A nanobody against bacterial peptide deformylase

The starting design is a 112-residue nanobody that sits against strands and neighboring loops of bacterial peptide deformylase, using all three CDRs and part of its framework.

Target sequence: MMPLSYFGSEVLRQPAQPVIKVSAEIKKLIEEMFETNKAANGVGLAAPQVGVGKRVVIIDLSHTGIEPFALVNPILIRGRGSAEDSEGCLSLPGIFLPVPRFEKISVRARDEKGRSIVIDAEGFLARVIQHELDHLDGKLFIDRVEDKEAVERELLALKDRLAQIALTGKWEQDDE

Starting design: EVQLVESGGGLVQAGGSLRLSCVASGIDDDLYMMAWYRQPPGNERDWVATITPYSPNYADSVKGRFTVSRDNAKNTLYLQMNSLEPEDTATYYCWDDFDEIWGQGTLVTVSS

In silico complex, binder last:
Amino acid sequence: MMPLSYFGSEVLRQPAQPVIKVSAEIKKLIEEMFETNKAANGVGLAAPQVGVGKRVVIIDLSHTGIEPFALVNPILIRGRGSAEDSEGCLSLPGIFLPVPRFEKISVRARDEKGRSIVIDAEGFLARVIQHELDHLDGKLFIDRVEDKEAVERELLALKDRLAQIALTGKWEQDDE
Amino acid sequence: EVQLVESGGGLVQAGGSLRLSCVASGIDDDLYMMAWYRQPPGNERDWVATITPYSPNYADSVKGRFTVSRDNAKNTLYLQMNSLEPEDTATYYCWDDFDEIWGQGTLVTVSS
Repeated sequence: MMPLSYFGSEVLRQPAQPVIKVSAEIKKLIEEMFETNKAANGVGLAAPQVGVGKRVVIIDLSHTGIEPFALVNPILIRGRGSAEDSEGCLSLPGIFLPVPRFEKISVRARDEKGRSIVIDAEGFLARVIQHELDHLDGKLFIDRVEDKEAVERELLALKDRLAQIALTGKWEQDDE
Repeated sequence: EVQLVESGGGLVQAGGSLRLSCVASGIDDDLYMMAWYRQPPGNERDWVATITPYSPNYADSVKGRFTVSRDNAKNTLYLQMNSLEPEDTATYYCWDDFDEIWGQGTLVTVSS
């Protein structure tokens, strides 16, 4: 299990580097990311959120019947439609704001075994995948929110929550 | 069969510019990731830039000075390098994610 990187950390704003090979080290990272994400009750996690600047994300929507999976070097190859819905992020605890995303996407990636795959996704799965891919480009969901004053207010409140986490080691129960 | 061939390296004075090319033969699909890496003498390969269909990304050390671009009609990846510094001296490699292959490299030497 790995510590989360929170808003303000440099790694969250830097583009992640490609993974040249899905090595034993990358497979171990993926396993630890799944453990971290489960412990935090997340539905997805990107490697920068655990302090690792590599193009690796994981998705865990297992409560919907979808088997959890990893995407290595993912790229969005097609997006269609538009829908706006609320998003939050483990790295910005307590913030939930409306974000426009493609309704349907296709993503090319490698799986945790290094195999080339293409995933077609829609709805909430598509939203989660797009959220995690942004992390690999140093982008956060708040970057896509139109109401910049709402973002500013939420970030001010986040400062207090992050101070509490640093002091106590735990987050208030919105997501647990 | 896919091959990557870099060219455009050479000797340049500090402050100068070079444009590197990487011709990808055997690929006609622009929906994959490509990257530039560089290997300074006696060191490991370092990431320089990545390009996807939607965006480029750069290492901090080159941001603002280097620009990666792609000409899909020619299957060619470019790296425009401006304001070159002696620390940019390296063999520059192109990499693609489609076949996970490297080119042979092209040497860039920046003299002070």

Numbering runs sequentially along each chain, without an antibody scheme. In CDR1, D29 and L31 engage target R108, while M33 rests on target P18, R55 and N73. CDR2 covers target I75 to I77, and its N57 hydrogen-bonds to target D137. In CDR3, D97 and E100 form salt bridges with target R110. Binder Y37, W47, W95 and W102 cover the target loop from P15 to I20.

Every structure here, and every gain, loss or unchanged result, is computed rather than measured. Each candidate carries replacements in the binder and is compared with the parent sequence, the best design so far.

Q: Could D29E, M33W, P53W and N57K weaken the predicted interaction with the target?

A: Yes, they likely weaken it greatly. The candidate has no reliable modelled placement, so its contacts cannot explain the loss. Two tryptophans may be too bulky where binder M33 and P53 meet the target.

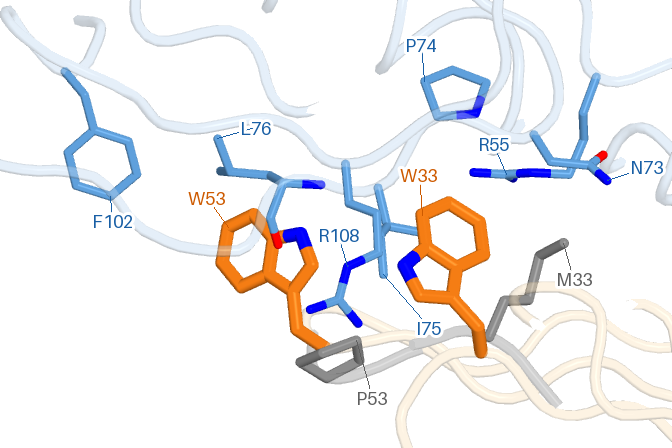
M33W and P53W, overlaid on the earlier pose near target R55, N73 and I75, with old side chains gray, new ones orange and target residues blue. Only one of the repeated predictions is pictured each time, with dashes for its possible hydrogen bonds; the text goes by what most predictions agree on, which may be fewer bonds.

Q: Does the candidate with L31Y, S55L, N57K and Y58K lose or gain predicted affinity?

A: It loses a great deal. Binder Y31 keeps the leucine's contacts, but none of the three new CDR2 residues holds the target steadily. Losing the hydrogen bond from binder N57 to target D137, along with packing on target P15, is a plausible cause.

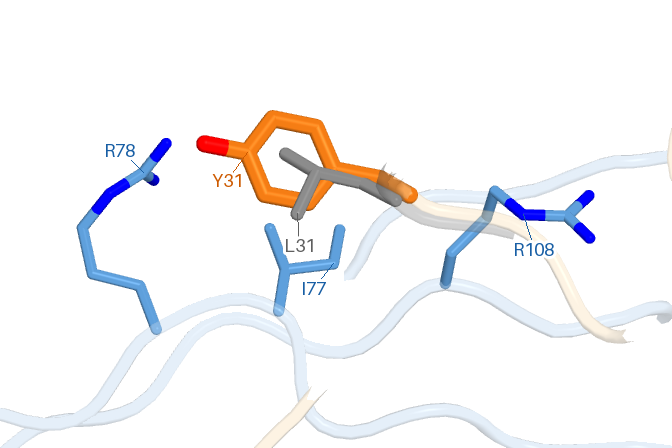
L31Y beside target I77, R78 and R108.

Q: True or false: M33L with Y54F is predicted to make a weaker binder.

A: False, it is predicted to be stronger, and both replacements enter the parent sequence. Binder L33 still touches target P18 and R55 and trades N73 for I75, while binder F54 stays on target L76 and I77. More hydrophobic side chains may suit this nonpolar patch, though neither can be credited alone.

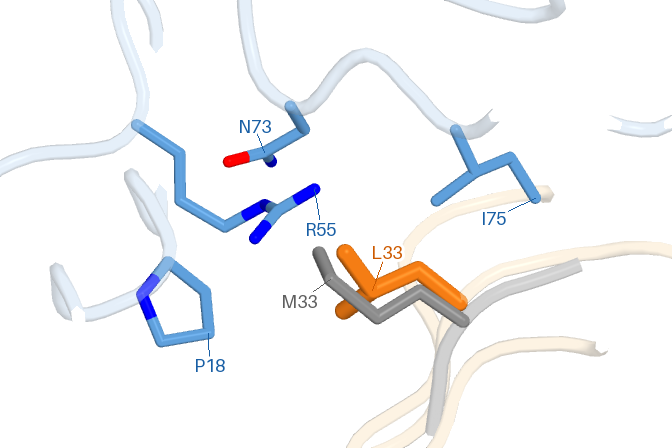
M33L among target P18, R55, N73 and I75.

Q: Could F54Y and N57R weaken the modelled interaction?

A: Yes, they likely weaken it sharply. Binder Y54 keeps the same partners, and R57 turns the hydrogen bond with target D137 into a salt bridge. These contacts do not explain the loss, though arginine may be too long for the site.

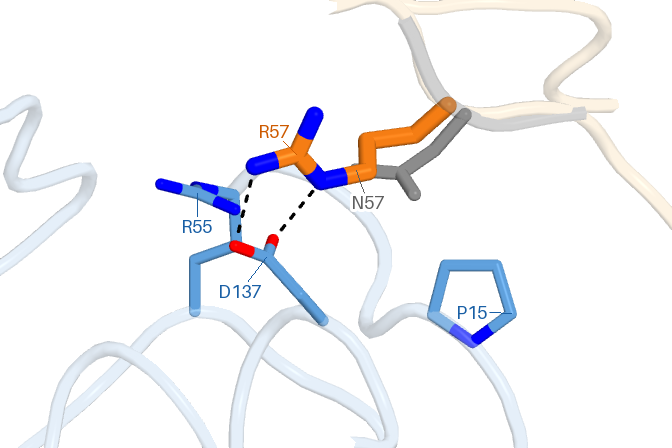
N57R near target P15, R55 and D137.

Q: Relative to the parent sequence, is affinity expected to fall or rise with P53W and F98Y?

A: It is expected to fall. Both positions keep their contacts, but binder L31 lets go of target I77 and R108, which binder Y32 now touches, and binder F54 also leaves I77. The bulky tryptophan may be shifting its neighbors.

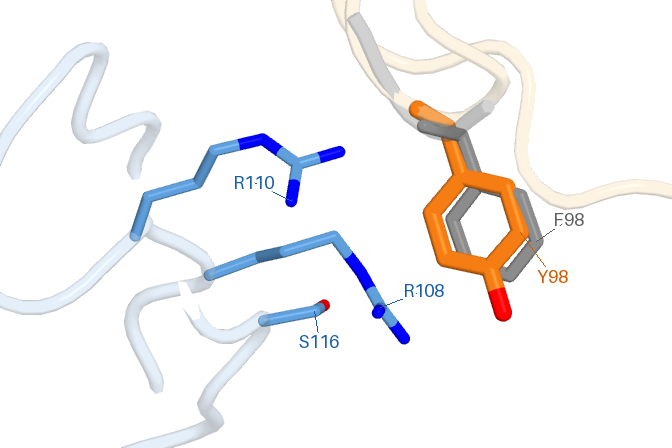
F98Y with target R108, R110 and S116.

Q: True or false: D29N, L31P, D97S and E100R weaken computed binding.

A: True, and by a wide margin. Both salt bridges to target R110 vanish, and binder R100 puts a positive charge beside it. Binder P31, which has no backbone NH, loses the hydrogen bond to target R108. Binder D30 takes over the salt bridge from D29, apparently without making up for the rest.

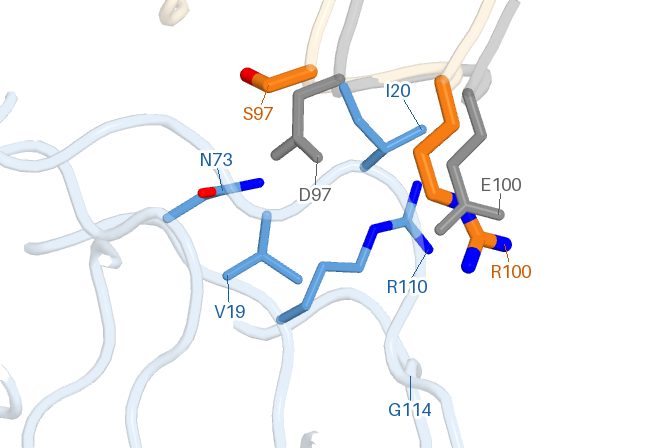
D97S and E100R near target N73 and R110.

Q: Could F54L and D97N weaken the predicted hold on the target?

A: Yes, it likely becomes much weaker. Binder N97 keeps the aspartate's hydrogen bonds but, being neutral, loses the salt bridge to target R110. The smaller binder L54 no longer reaches target I77, and binder L31 loses its backbone bond to target R108. Either replacement could be responsible.

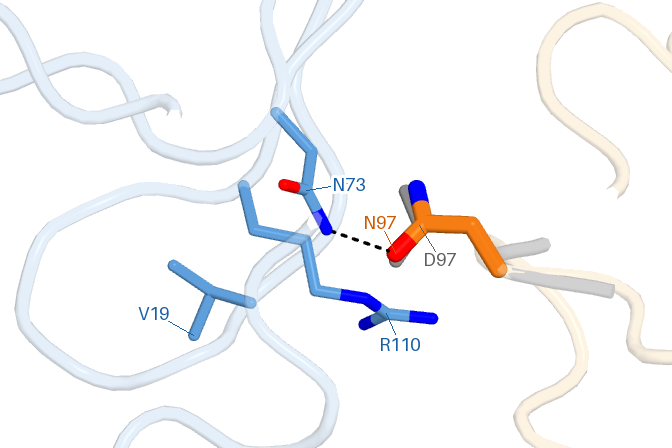
D97N beside target V19, N73 and R110.

Q: Does the candidate with F54Y and N57D lose or gain modelled affinity?

A: It loses heavily. Binder D57 sets a negative charge next to target D137, where asparagine makes a hydrogen bond, so repulsion probably contributes. Binder Y54 also slips off target I77.

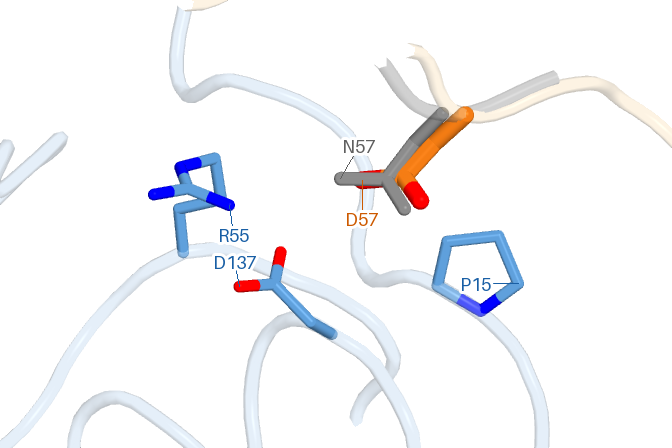
N57D near target P15, R55 and D137.

Q: True or false: L33W with S55R is expected to make a weaker binder.

A: True, it is expected to be far weaker. No dependable bound arrangement emerges. This happens in both candidates carrying binder W33, suggesting that tryptophan overfills the space leucine occupies among target P18, R55 and I75.

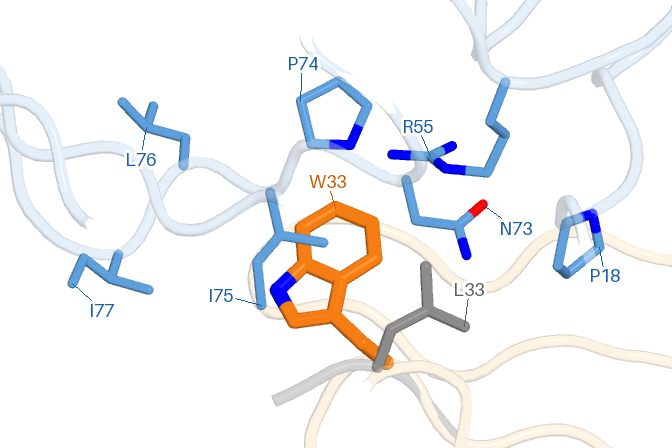
L33W, overlaid on the earlier pose among target P18, R55, N73 and I75.

Q: Could D29I and L31D weaken the computed interaction?

A: Unlikely; they should strengthen it, and both join the parent sequence. Binder I29 gives up the salt bridge to target R108, while binder D31 keeps the backbone bond there but leaves target I77. Binder Y32 and F54 gain contact with target R108 and F102 respectively, and binder E100 loses target R110. This mixed exchange does not clearly explain the gain.

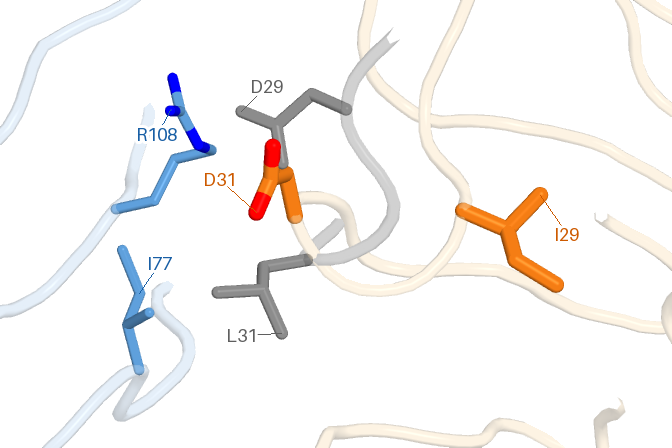
L31D and D29I with target I77 and R108.

Q: Is predicted affinity lost or gained with L33F, T50G, Y58R and F98I?

A: Much is lost. The candidate cannot be placed on the target with confidence, so the cause is uncertain. A rigid ring may fit poorly where binder L33 meets target P18 and I75, and glycine may loosen CDR2.

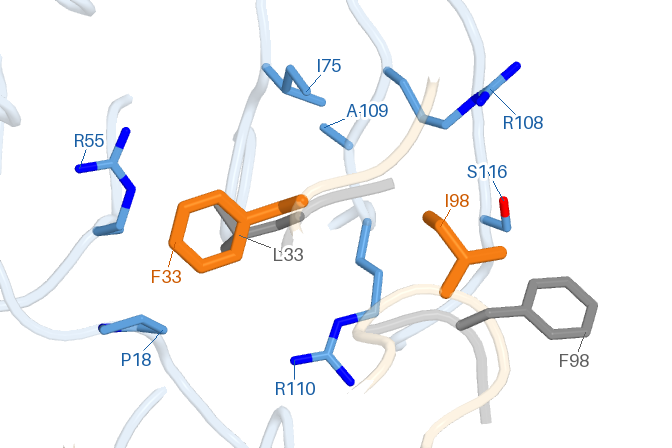
L33F and F98I with target P18, R55, I75 and R110.

Q: True or false: S55T and D99A weaken modelled binding.

A: False, modelled binding strengthens, and both are carried forward. Binder T55 only grazes target D137, to which the parent's serine hydrogen-bonds, but binder D31 now touches target I77 and binder E100 regains its salt bridge to target R110. Removing the neighboring charge of D99, which hardly meets the target, may help E100 settle.

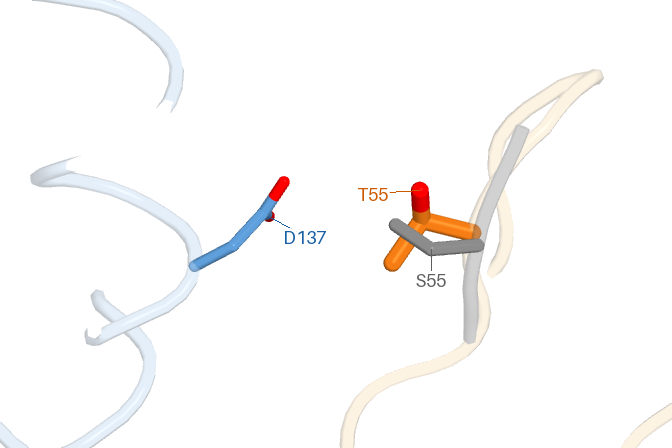
S55T beside target D137.

Q: Could D31P and L33F weaken the predicted interaction?

A: Yes, they likely weaken it severely. Binder F33 keeps the leucine's partners, whereas binder P31 loses the backbone bond to target R108 and most of the contact with target I77. Proline is the more visible suspect, though the larger ring may also carry a cost.

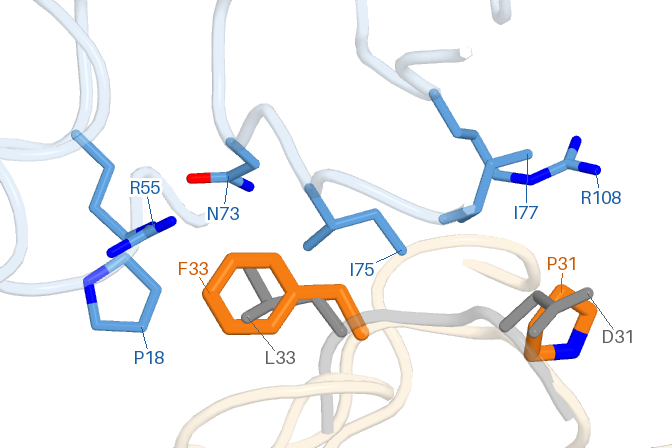
L33F and D31P with target P18, I75, I77 and R108.

Q: Does the candidate with D30E and F98Y lose or gain computed affinity?

A: Neither, so the parent sequence stands. Binder position 30 has no lasting contact with either acid in place, and Y98 keeps the backbone bond to target R110. Binder D31 comes off target I77 at little apparent cost.

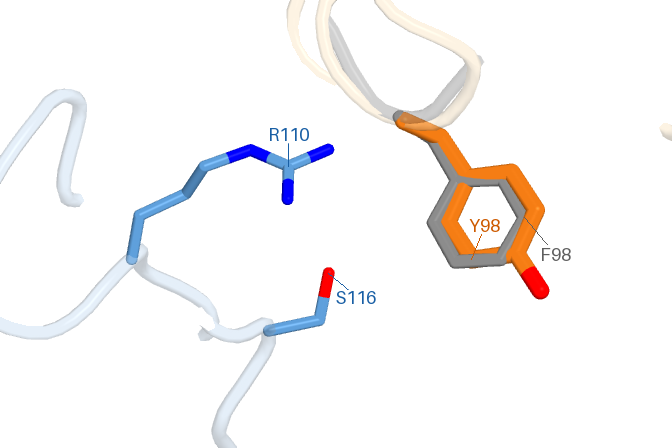
F98Y near target R110 and S116.

Q: True or false: Y32D with F98Y is predicted to make a weaker binder.

A: False; predicted binding barely shifts, and the pair is not kept. Binder D32 swaps packing on target R108 for a salt bridge. That may be offset as binder L33 leaves target P18 and binder F54 leaves target R78.

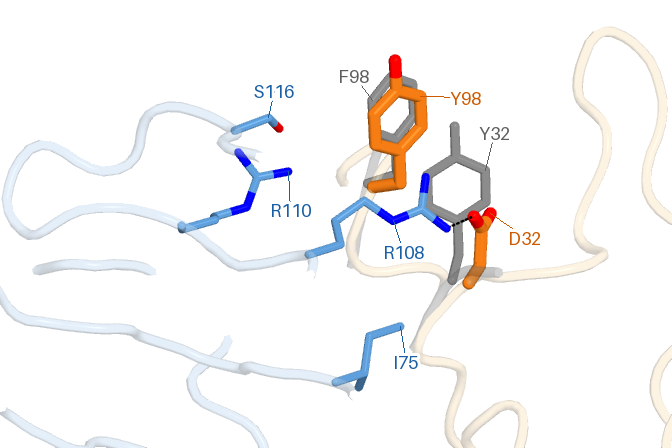
F98Y and Y32D with target R108, R110 and S116.

Q: Could D31E and F98L weaken the modelled interaction?

A: Unlikely; it should stay similar, and the parent sequence is unchanged. The longer binder E31 adds salt bridges to target R78 and R108, while binder F54 loses touch with R78. Binder L98 preserves the backbone bond to target R110. Extra salt bridges need not pay, perhaps because charged groups must shed water to form them.

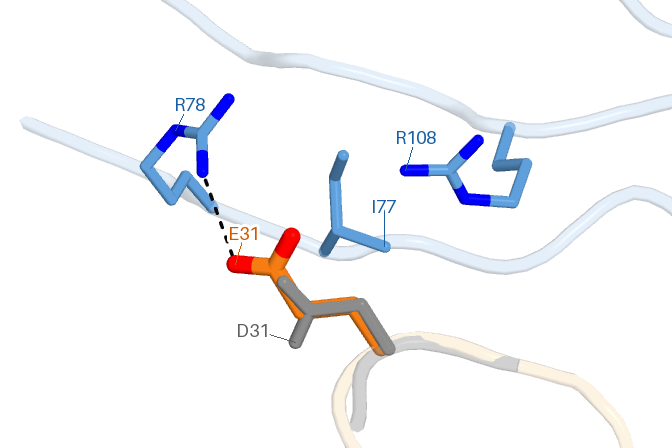
D31E beside target I77, R78 and R108.

Q: Is affinity expected to fall or rise with D31E, Y32D, P56K and F98Y?

A: It is expected to rise, and all four are kept. Binder E31 pairs with target R78, binder D32 pairs with target R108, and binder Y98 adds contact with target S116. Binder F54 and T55 also gain packing, while L33 and P53 lose some. Giving each arginine its own acid may explain the gain, though binder K56, which has no steady contact, could act indirectly.

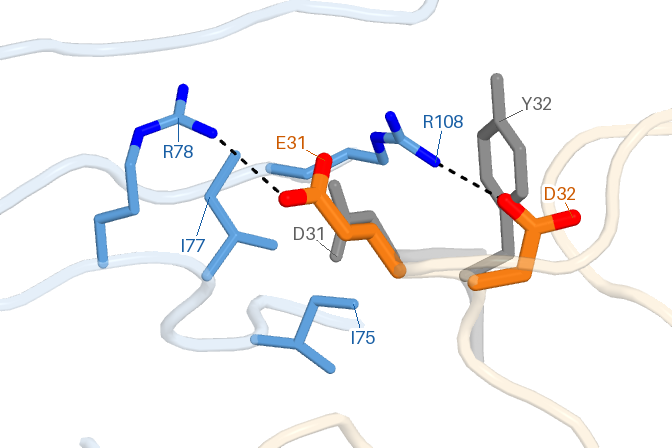
D31E and Y32D with target I77, R78 and R108.

This last candidate is the best overall, with a confidently modelled interface and predicted binding far stronger than at the start. It carries D29I, L31E, Y32D, M33L, Y54F, S55T, P56K, F98Y and D99A.

Final design: EVQLVESGGGLVQAGGSLRLSCVASGIDIDEDLMAWYRQPPGNERDWVATITPFTKNYADSVKGRFTVSRDNAKNTLYLQMNSLEPEDTATYYCWDDYAEIWGQGTLVTVSS

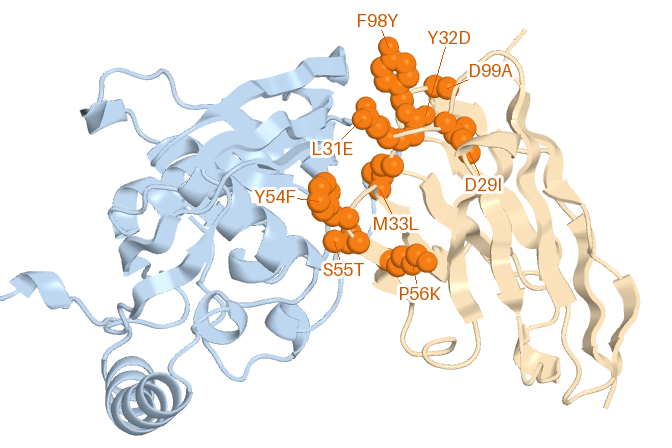
The final complex, with the target pale blue, the binder pale orange and side chains that differ from the start as orange spheres.

The predictions favor a binder that meets this target's arginines with acids: E31 for target R78, D32 for target R108, and D97 and E100 for target R110. They also favor hydrophobic cover over target I75 to I77, from a medium-sized L33 and an aromatic F54, and a short, neutral N57 to hydrogen-bond with target D137. Binder position 98 bonds through its backbone and appears more tolerant. The binder aromatics Y37, W47, W95 and W102 cover the target's P15 to I20 loop, though no replacement tests them.

Since every candidate combines replacements, the cautions are inferences. The predictions disfavor candidates with large rings at binder position 33, tryptophan at 53, proline at 31, either charge at 57, or no acid at 97.